# Reshaping a nanobody against a Rhodothermaceae carrier domain

The nanobody covers a mostly helical patch on a carrier domain-containing protein from a Rhodothermaceae bacterium. Valine, alanine and proline side chains form a nonpolar floor there, edged by polar residues and short loops. Every structure and binding outcome here comes from computation, with nothing measured.

Target: MATTEQRFQSLLEQHLGISDPDAINSSASDLGINSVDAVSFLKEVCNEFNVNITPEDAVNLGSMRAVVDHIEAGG

Starting nanobody: QVQLVESGGGLVQAGGSLRLSCAASGIIVSDDFMAWYRQDPGKQRALVARISIDGSTEYDDSVKGRFTISRDNAKNTVHLQMNSLKPEDTAVYYCNAISLERWEIYWGQGTQVTVSS

Numbering is sequential along each chain, without an antibody scheme. All mutations are in the nanobody. Each mutant is built on and compared with the reference, the best design so far.

## CDR1 and CDR3 over the helices

F33W+E101T is predicted to bind more weakly than the starting design. Originally, F33 in CDR1 rests on target V39 and P55, and E101 in CDR3 hydrogen-bonds to target S35. The mutant has no reliable pose, so neither the larger ring nor the shorter side chain can be singled out.

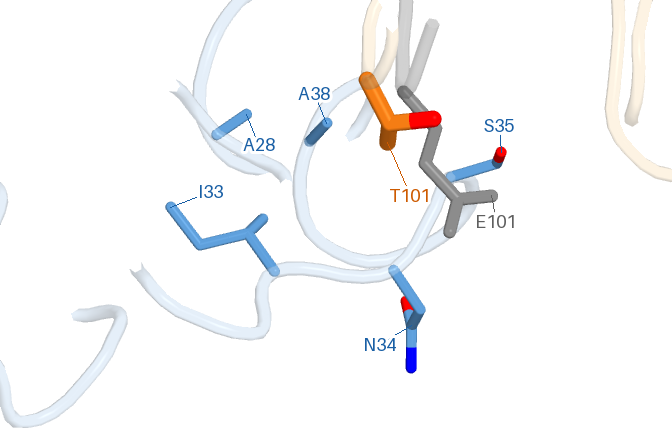
E101T near target A28, N34 and S35, with the old side chain gray, the new one orange and target residues blue. The close-ups each come from a single predicted structure, whose polar contacts are dashed; only those that persist from model to model count as bonds in the text.

I98L+W103S is computed to be unfavorable. In the reference, I98 lies against target P55, E56 and V59, while W103 spans target A58, V59, G62 and S63. Serine offers far less surface than tryptophan, but the mutant's placement is too uncertain to confirm that as the cause.

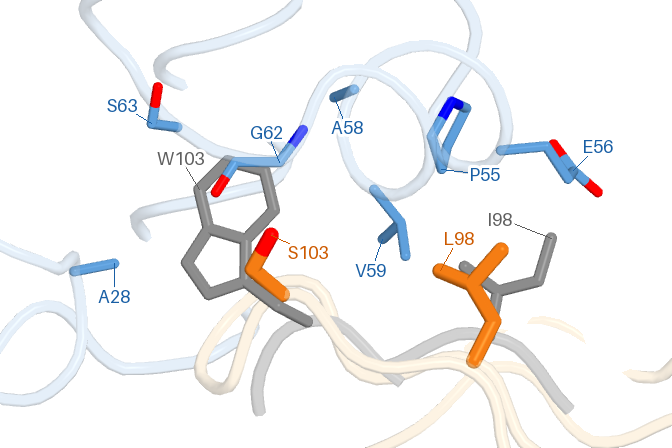
W103S and I98L with target P55, E56, A58, V59, G62 and S63.

With I98L+E101T, computed binding goes up. L98 keeps the same three partners as isoleucine. T101 trades glutamate's hydrogen bond for packing on target A28 and S35, and W103 now reaches target V67. Compact threonine may fit this edge better, though the two mutations share the credit. This mutant becomes the reference.

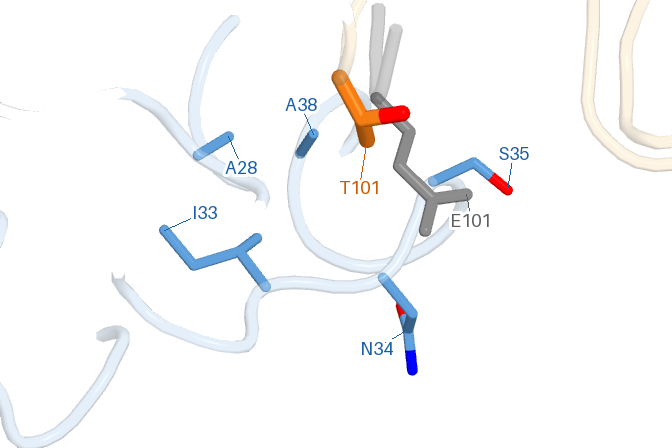
E101T beside target A28, I33, N34 and S35.

F33W alone leaves predicted binding about the same. Tryptophan covers target V39 and P55 as phenylalanine does, suggesting that either ring suits this nonpolar spot. Added contacts from I53 to target V36, L100 to target V59 and T101 to target N34 bring no clear benefit, and the reference stays. This sequence differs from the first mutant only by I98L, so leucine appears helpful in that setting.

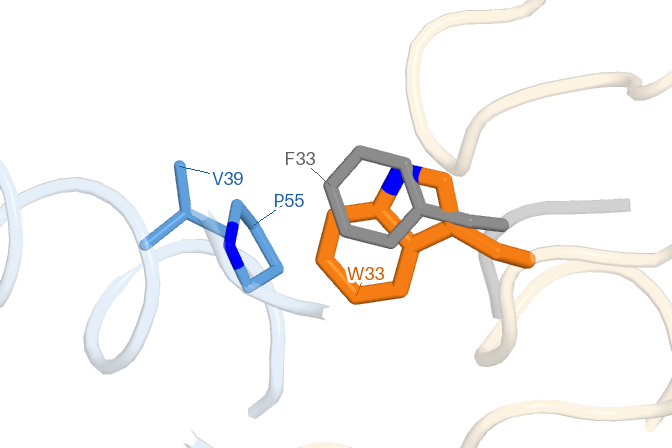
F33W over target V39 and P55.

## CDR2 and the far side of CDR3

F33W+I53Y+W103S is predicted to stabilize the complex. W33 keeps the same partners. In CDR2, I53 touches only target S35, whereas Y53 extends across S35, V36 and V39. S103 retains just target G62 from tryptophan's broad footprint.

The neighbors adjust too: L100 gains target V59, L98 loses target P55, and T101 leaves target S35 for S29 and N34. Tyrosine lying across the valines is a plausible source of the improvement, but it is not isolated. All three mutations are carried forward.

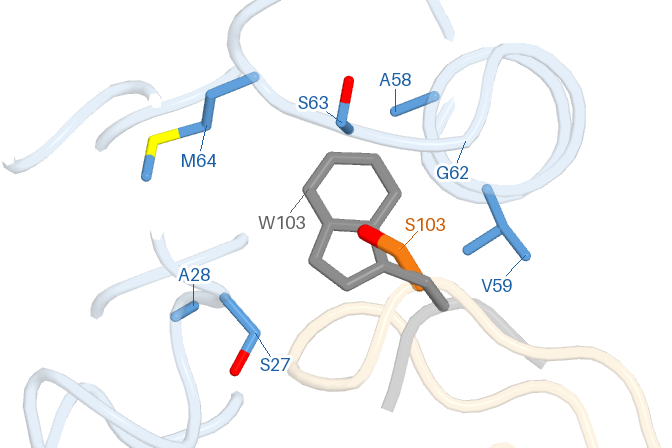
W103S facing target A58, V59, G62, S63 and M64.

L100R+I105W brings a large predicted loss. In the reference, L100 sits among target A38, V39, P55 and V59, and I105 leans on V59. No dependable pose emerges for the mutant. Arginine would put a charge on a nonpolar floor, and tryptophan might crowd V59; either could be responsible.

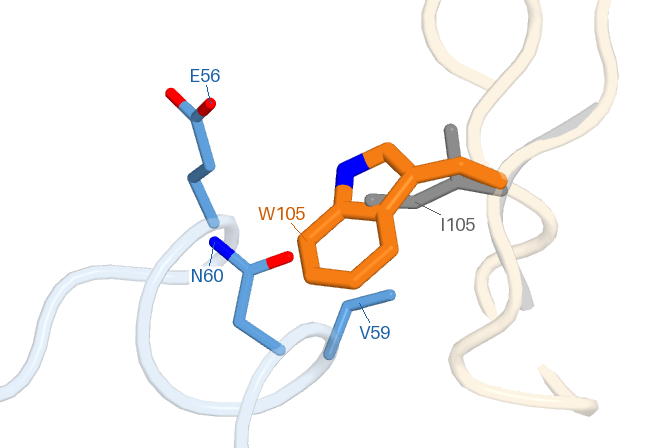
I105W near target E56, V59 and N60, with the mutant laid onto the reference pose.

S103Q is predicted to bind more tightly. Where serine touches only target G62, glutamine lies along target A58, V59, G62 and S63 and hydrogen-bonds to the backbone of A58, S63 and M64. Its longer side chain seems to bring an amide within reach of exposed backbone groups where the helix ends. D31 also gains hydrogen bonds to target S35. The mutation joins the reference.

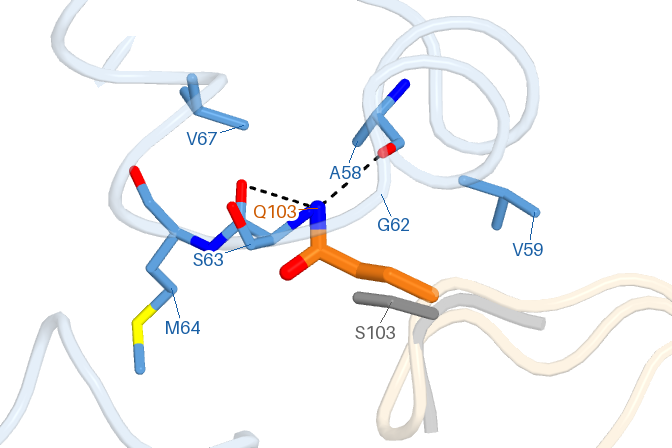
S103Q beside target A58, V59, G62, S63 and M64.

## The serine edge and the central floor

D31Y is computed to be strongly unfavorable. D31 in CDR1 packs against target S35 and hydrogen-bonds to both its side chain and its backbone. Tyrosine keeps only the bond made by the nanobody's own backbone, and Y53 also loses touch with S35. A short carboxylate probably suits this site because it can accept hydrogen bonds at the start of a helix, where backbone NH groups lack partners.

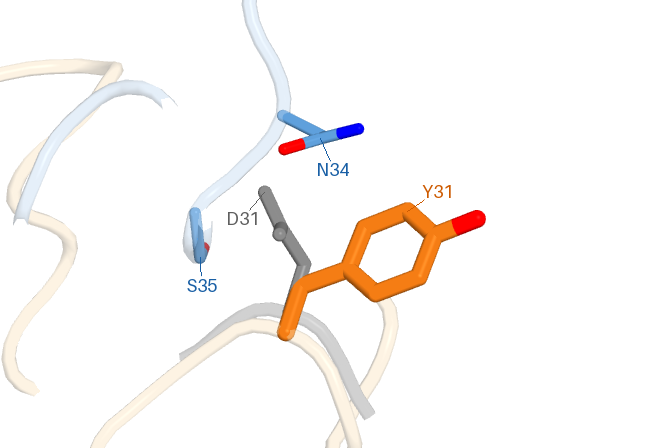
D31Y next to target N34 and S35.

Computed binding drops sharply with L98F. Leucine contacts target E56 and V59, but phenylalanine meets P55 instead, and L100 loses V59 as well. The rigid ring apparently disturbs the packing around this valine, so being hydrophobic is not enough here.

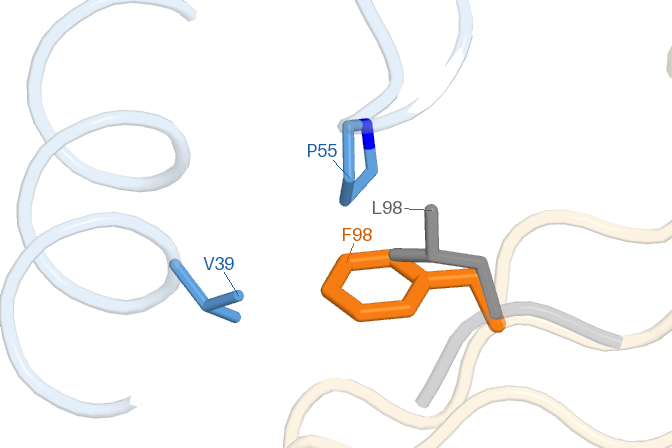
L98F near target V39 and P55, with the reference laid onto the mutant's pose.

T101W is predicted to destabilize the complex greatly. In the reference, T101 nestles against target A28, S29 and N34, and its backbone hydrogen-bonds to the backbone of A28 and S29. The mutant cannot be placed with confidence. An indole ring may be too bulky to let the two backbones approach so closely.

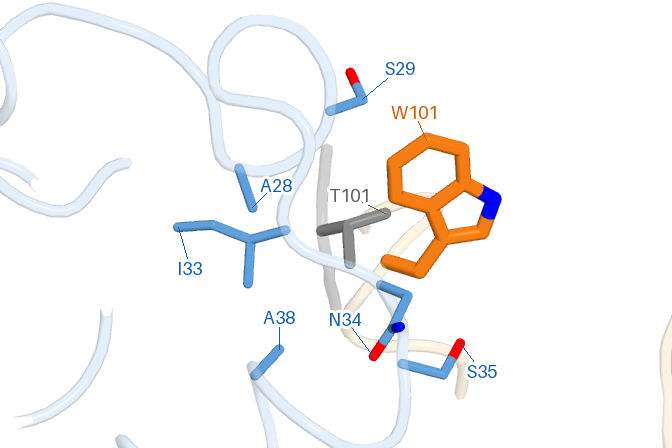
T101W among target A28, S29, N34, S35 and A38.

D32N gives a predicted gain. Neither aspartate nor asparagine makes a lasting contact with the target, so the contacts do not explain the result. Removing a negative charge beside D31 might affect CDR1 indirectly, but that is conjecture. The reference now includes N32.

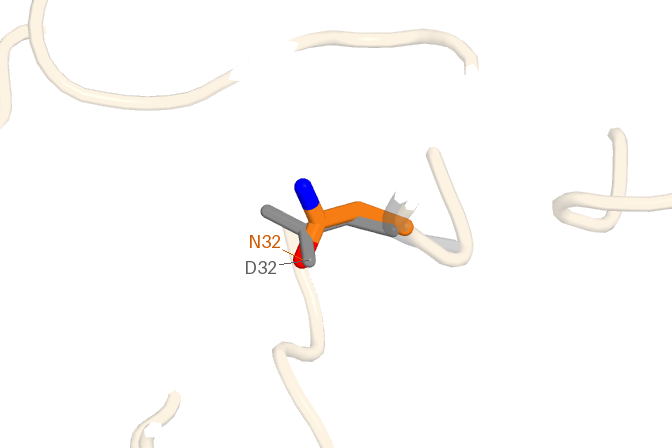
D32N, with no target residue close enough to be drawn.

L98G+T101L is predicted to bind far more weakly, and its pose is unresolved. Glycine removes the side chain that meets target E56 and V59. Leucine puts a larger, wholly nonpolar group where threonine fits against target A28, S29 and N34. Both could contribute.

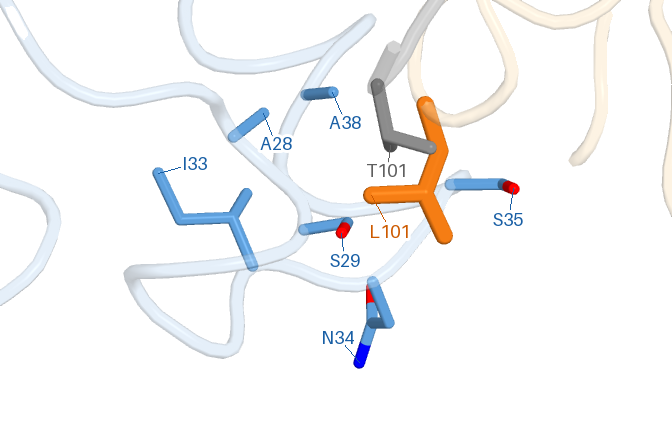
T101L near target A28, S29, N34 and S35.

For D31M, the outcome is a large predicted loss. Aspartate in this reference touches target N34 as well as holding its hydrogen bonds to S35. The mutant yields no trustworthy pose, but methionine, like tyrosine, lacks the compact carboxylate that seems to anchor this edge.

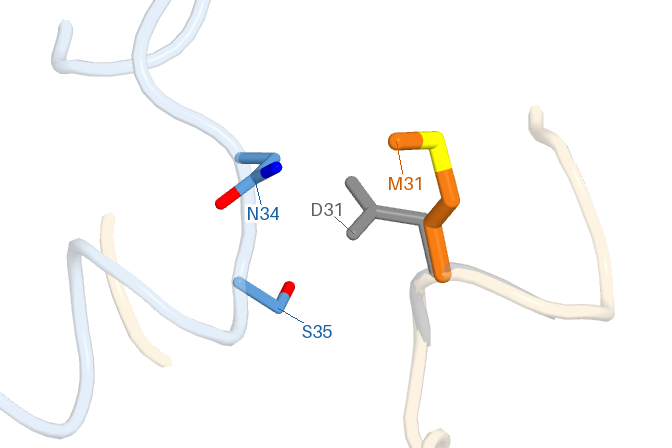
D31M by target N34 and S35, with the mutant laid onto the reference pose.

## Contacts across the loops

D31G+Y53F+I105A sends computed binding far down. Glycine removes the carboxylate at target S35, phenylalanine drops the hydroxyl from the ring covering target S35, V36 and V39, and alanine shortens the side chain on target V59. With no reliable pose, their effects cannot be separated, although the other replacements of D31 make it a suspect.

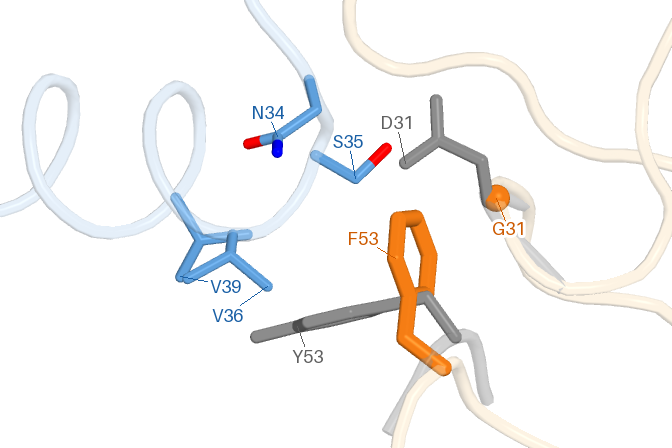
Y53F and D31G near target N34, S35, V36 and V39, with the mutant laid onto the reference pose.

T101F is computed to be highly unfavorable. Threonine's close fit against target A28, S29 and N34 gives way to an uncertain placement. Together with the tryptophan and leucine mutants, this suggests that large hydrophobic groups interfere with the backbone pairing.

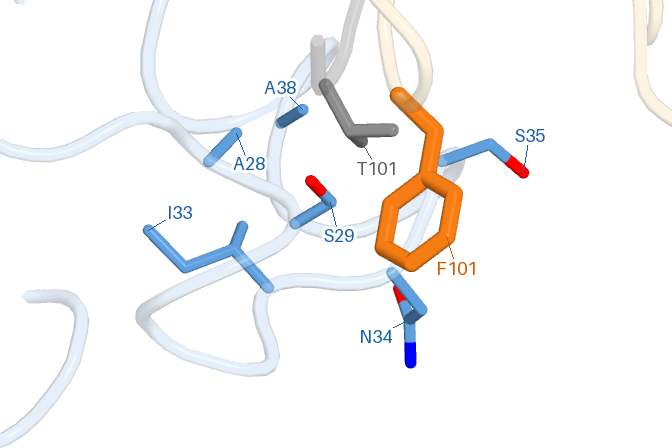
T101F beside target A28, S29, N34 and S35.

D31H+L100E+Q103S is predicted to destabilize the complex severely, and no convincing pose is found. Histidine replaces the carboxylate at target S35, glutamate brings charge toward target A38, V39, P55 and V59, and serine gives up the amide that reaches the target backbone. Only the last has been isolated, by the earlier comparison favoring glutamine over serine.

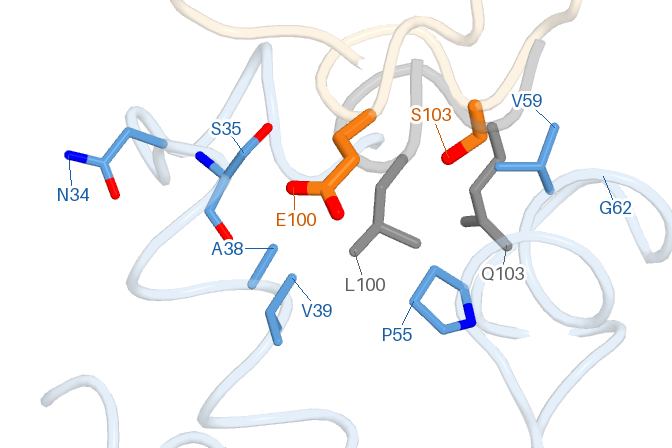
Q103S and L100E near target A38, V39, P55, V59 and G62, with the mutant laid onto the reference pose.

## The whole interface

The best design carries D32N+F33W+I53Y+I98L+E101T+W103Q. It is predicted to bind far more tightly than the starting nanobody, with a confidently modelled interface.

Final nanobody: QVQLVESGGGLVQAGGSLRLSCAASGIIVSDNWMAWYRQDPGKQRALVARISYDGSTEYDDSVKGRFTISRDNAKNTVHLQMNSLKPEDTAVYYCNALSLTRQEIYWGQGTQVTVSS

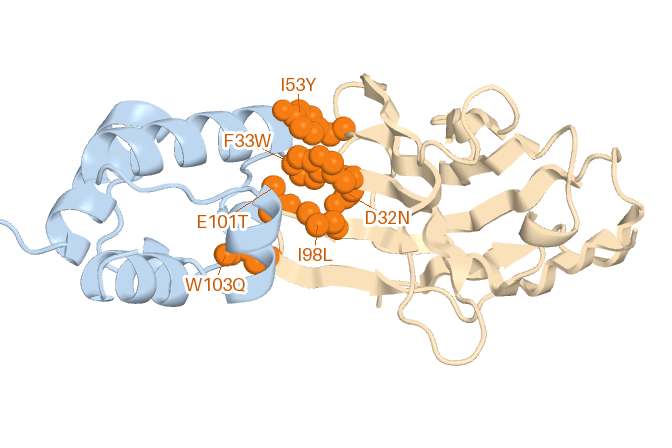
The final complex, with the target pale blue, the nanobody pale orange and the side chains that differ from the start as orange spheres.

The predictions favor a binder that covers the target's nonpolar floor and meets its edges with well-placed hydrogen bonds. On the floor, they favor leucine at nanobody position 98, with L100 and I105 also gathered around target V59. Either phenylalanine or tryptophan serves at 33, over target V39 and P55. Y53 adds coverage of target V36 and V39, though its contribution is never tested alone.

At the edges, the favored residues are aspartate at 31 for target S35, compact threonine at 101 beside target A28 and S29, and glutamine at 103 for the target backbone from A58 to M64. Asparagine is preferred to aspartate at 32 without a direct contact.

The clearest changes to avoid are replacing D31, putting phenylalanine at 98 and adding an aromatic ring at 101. Charge at 100, glycine at 98, leucine at 101 and a much larger or smaller residue at 105 also look unfavorable, but that evidence comes only from combined mutations.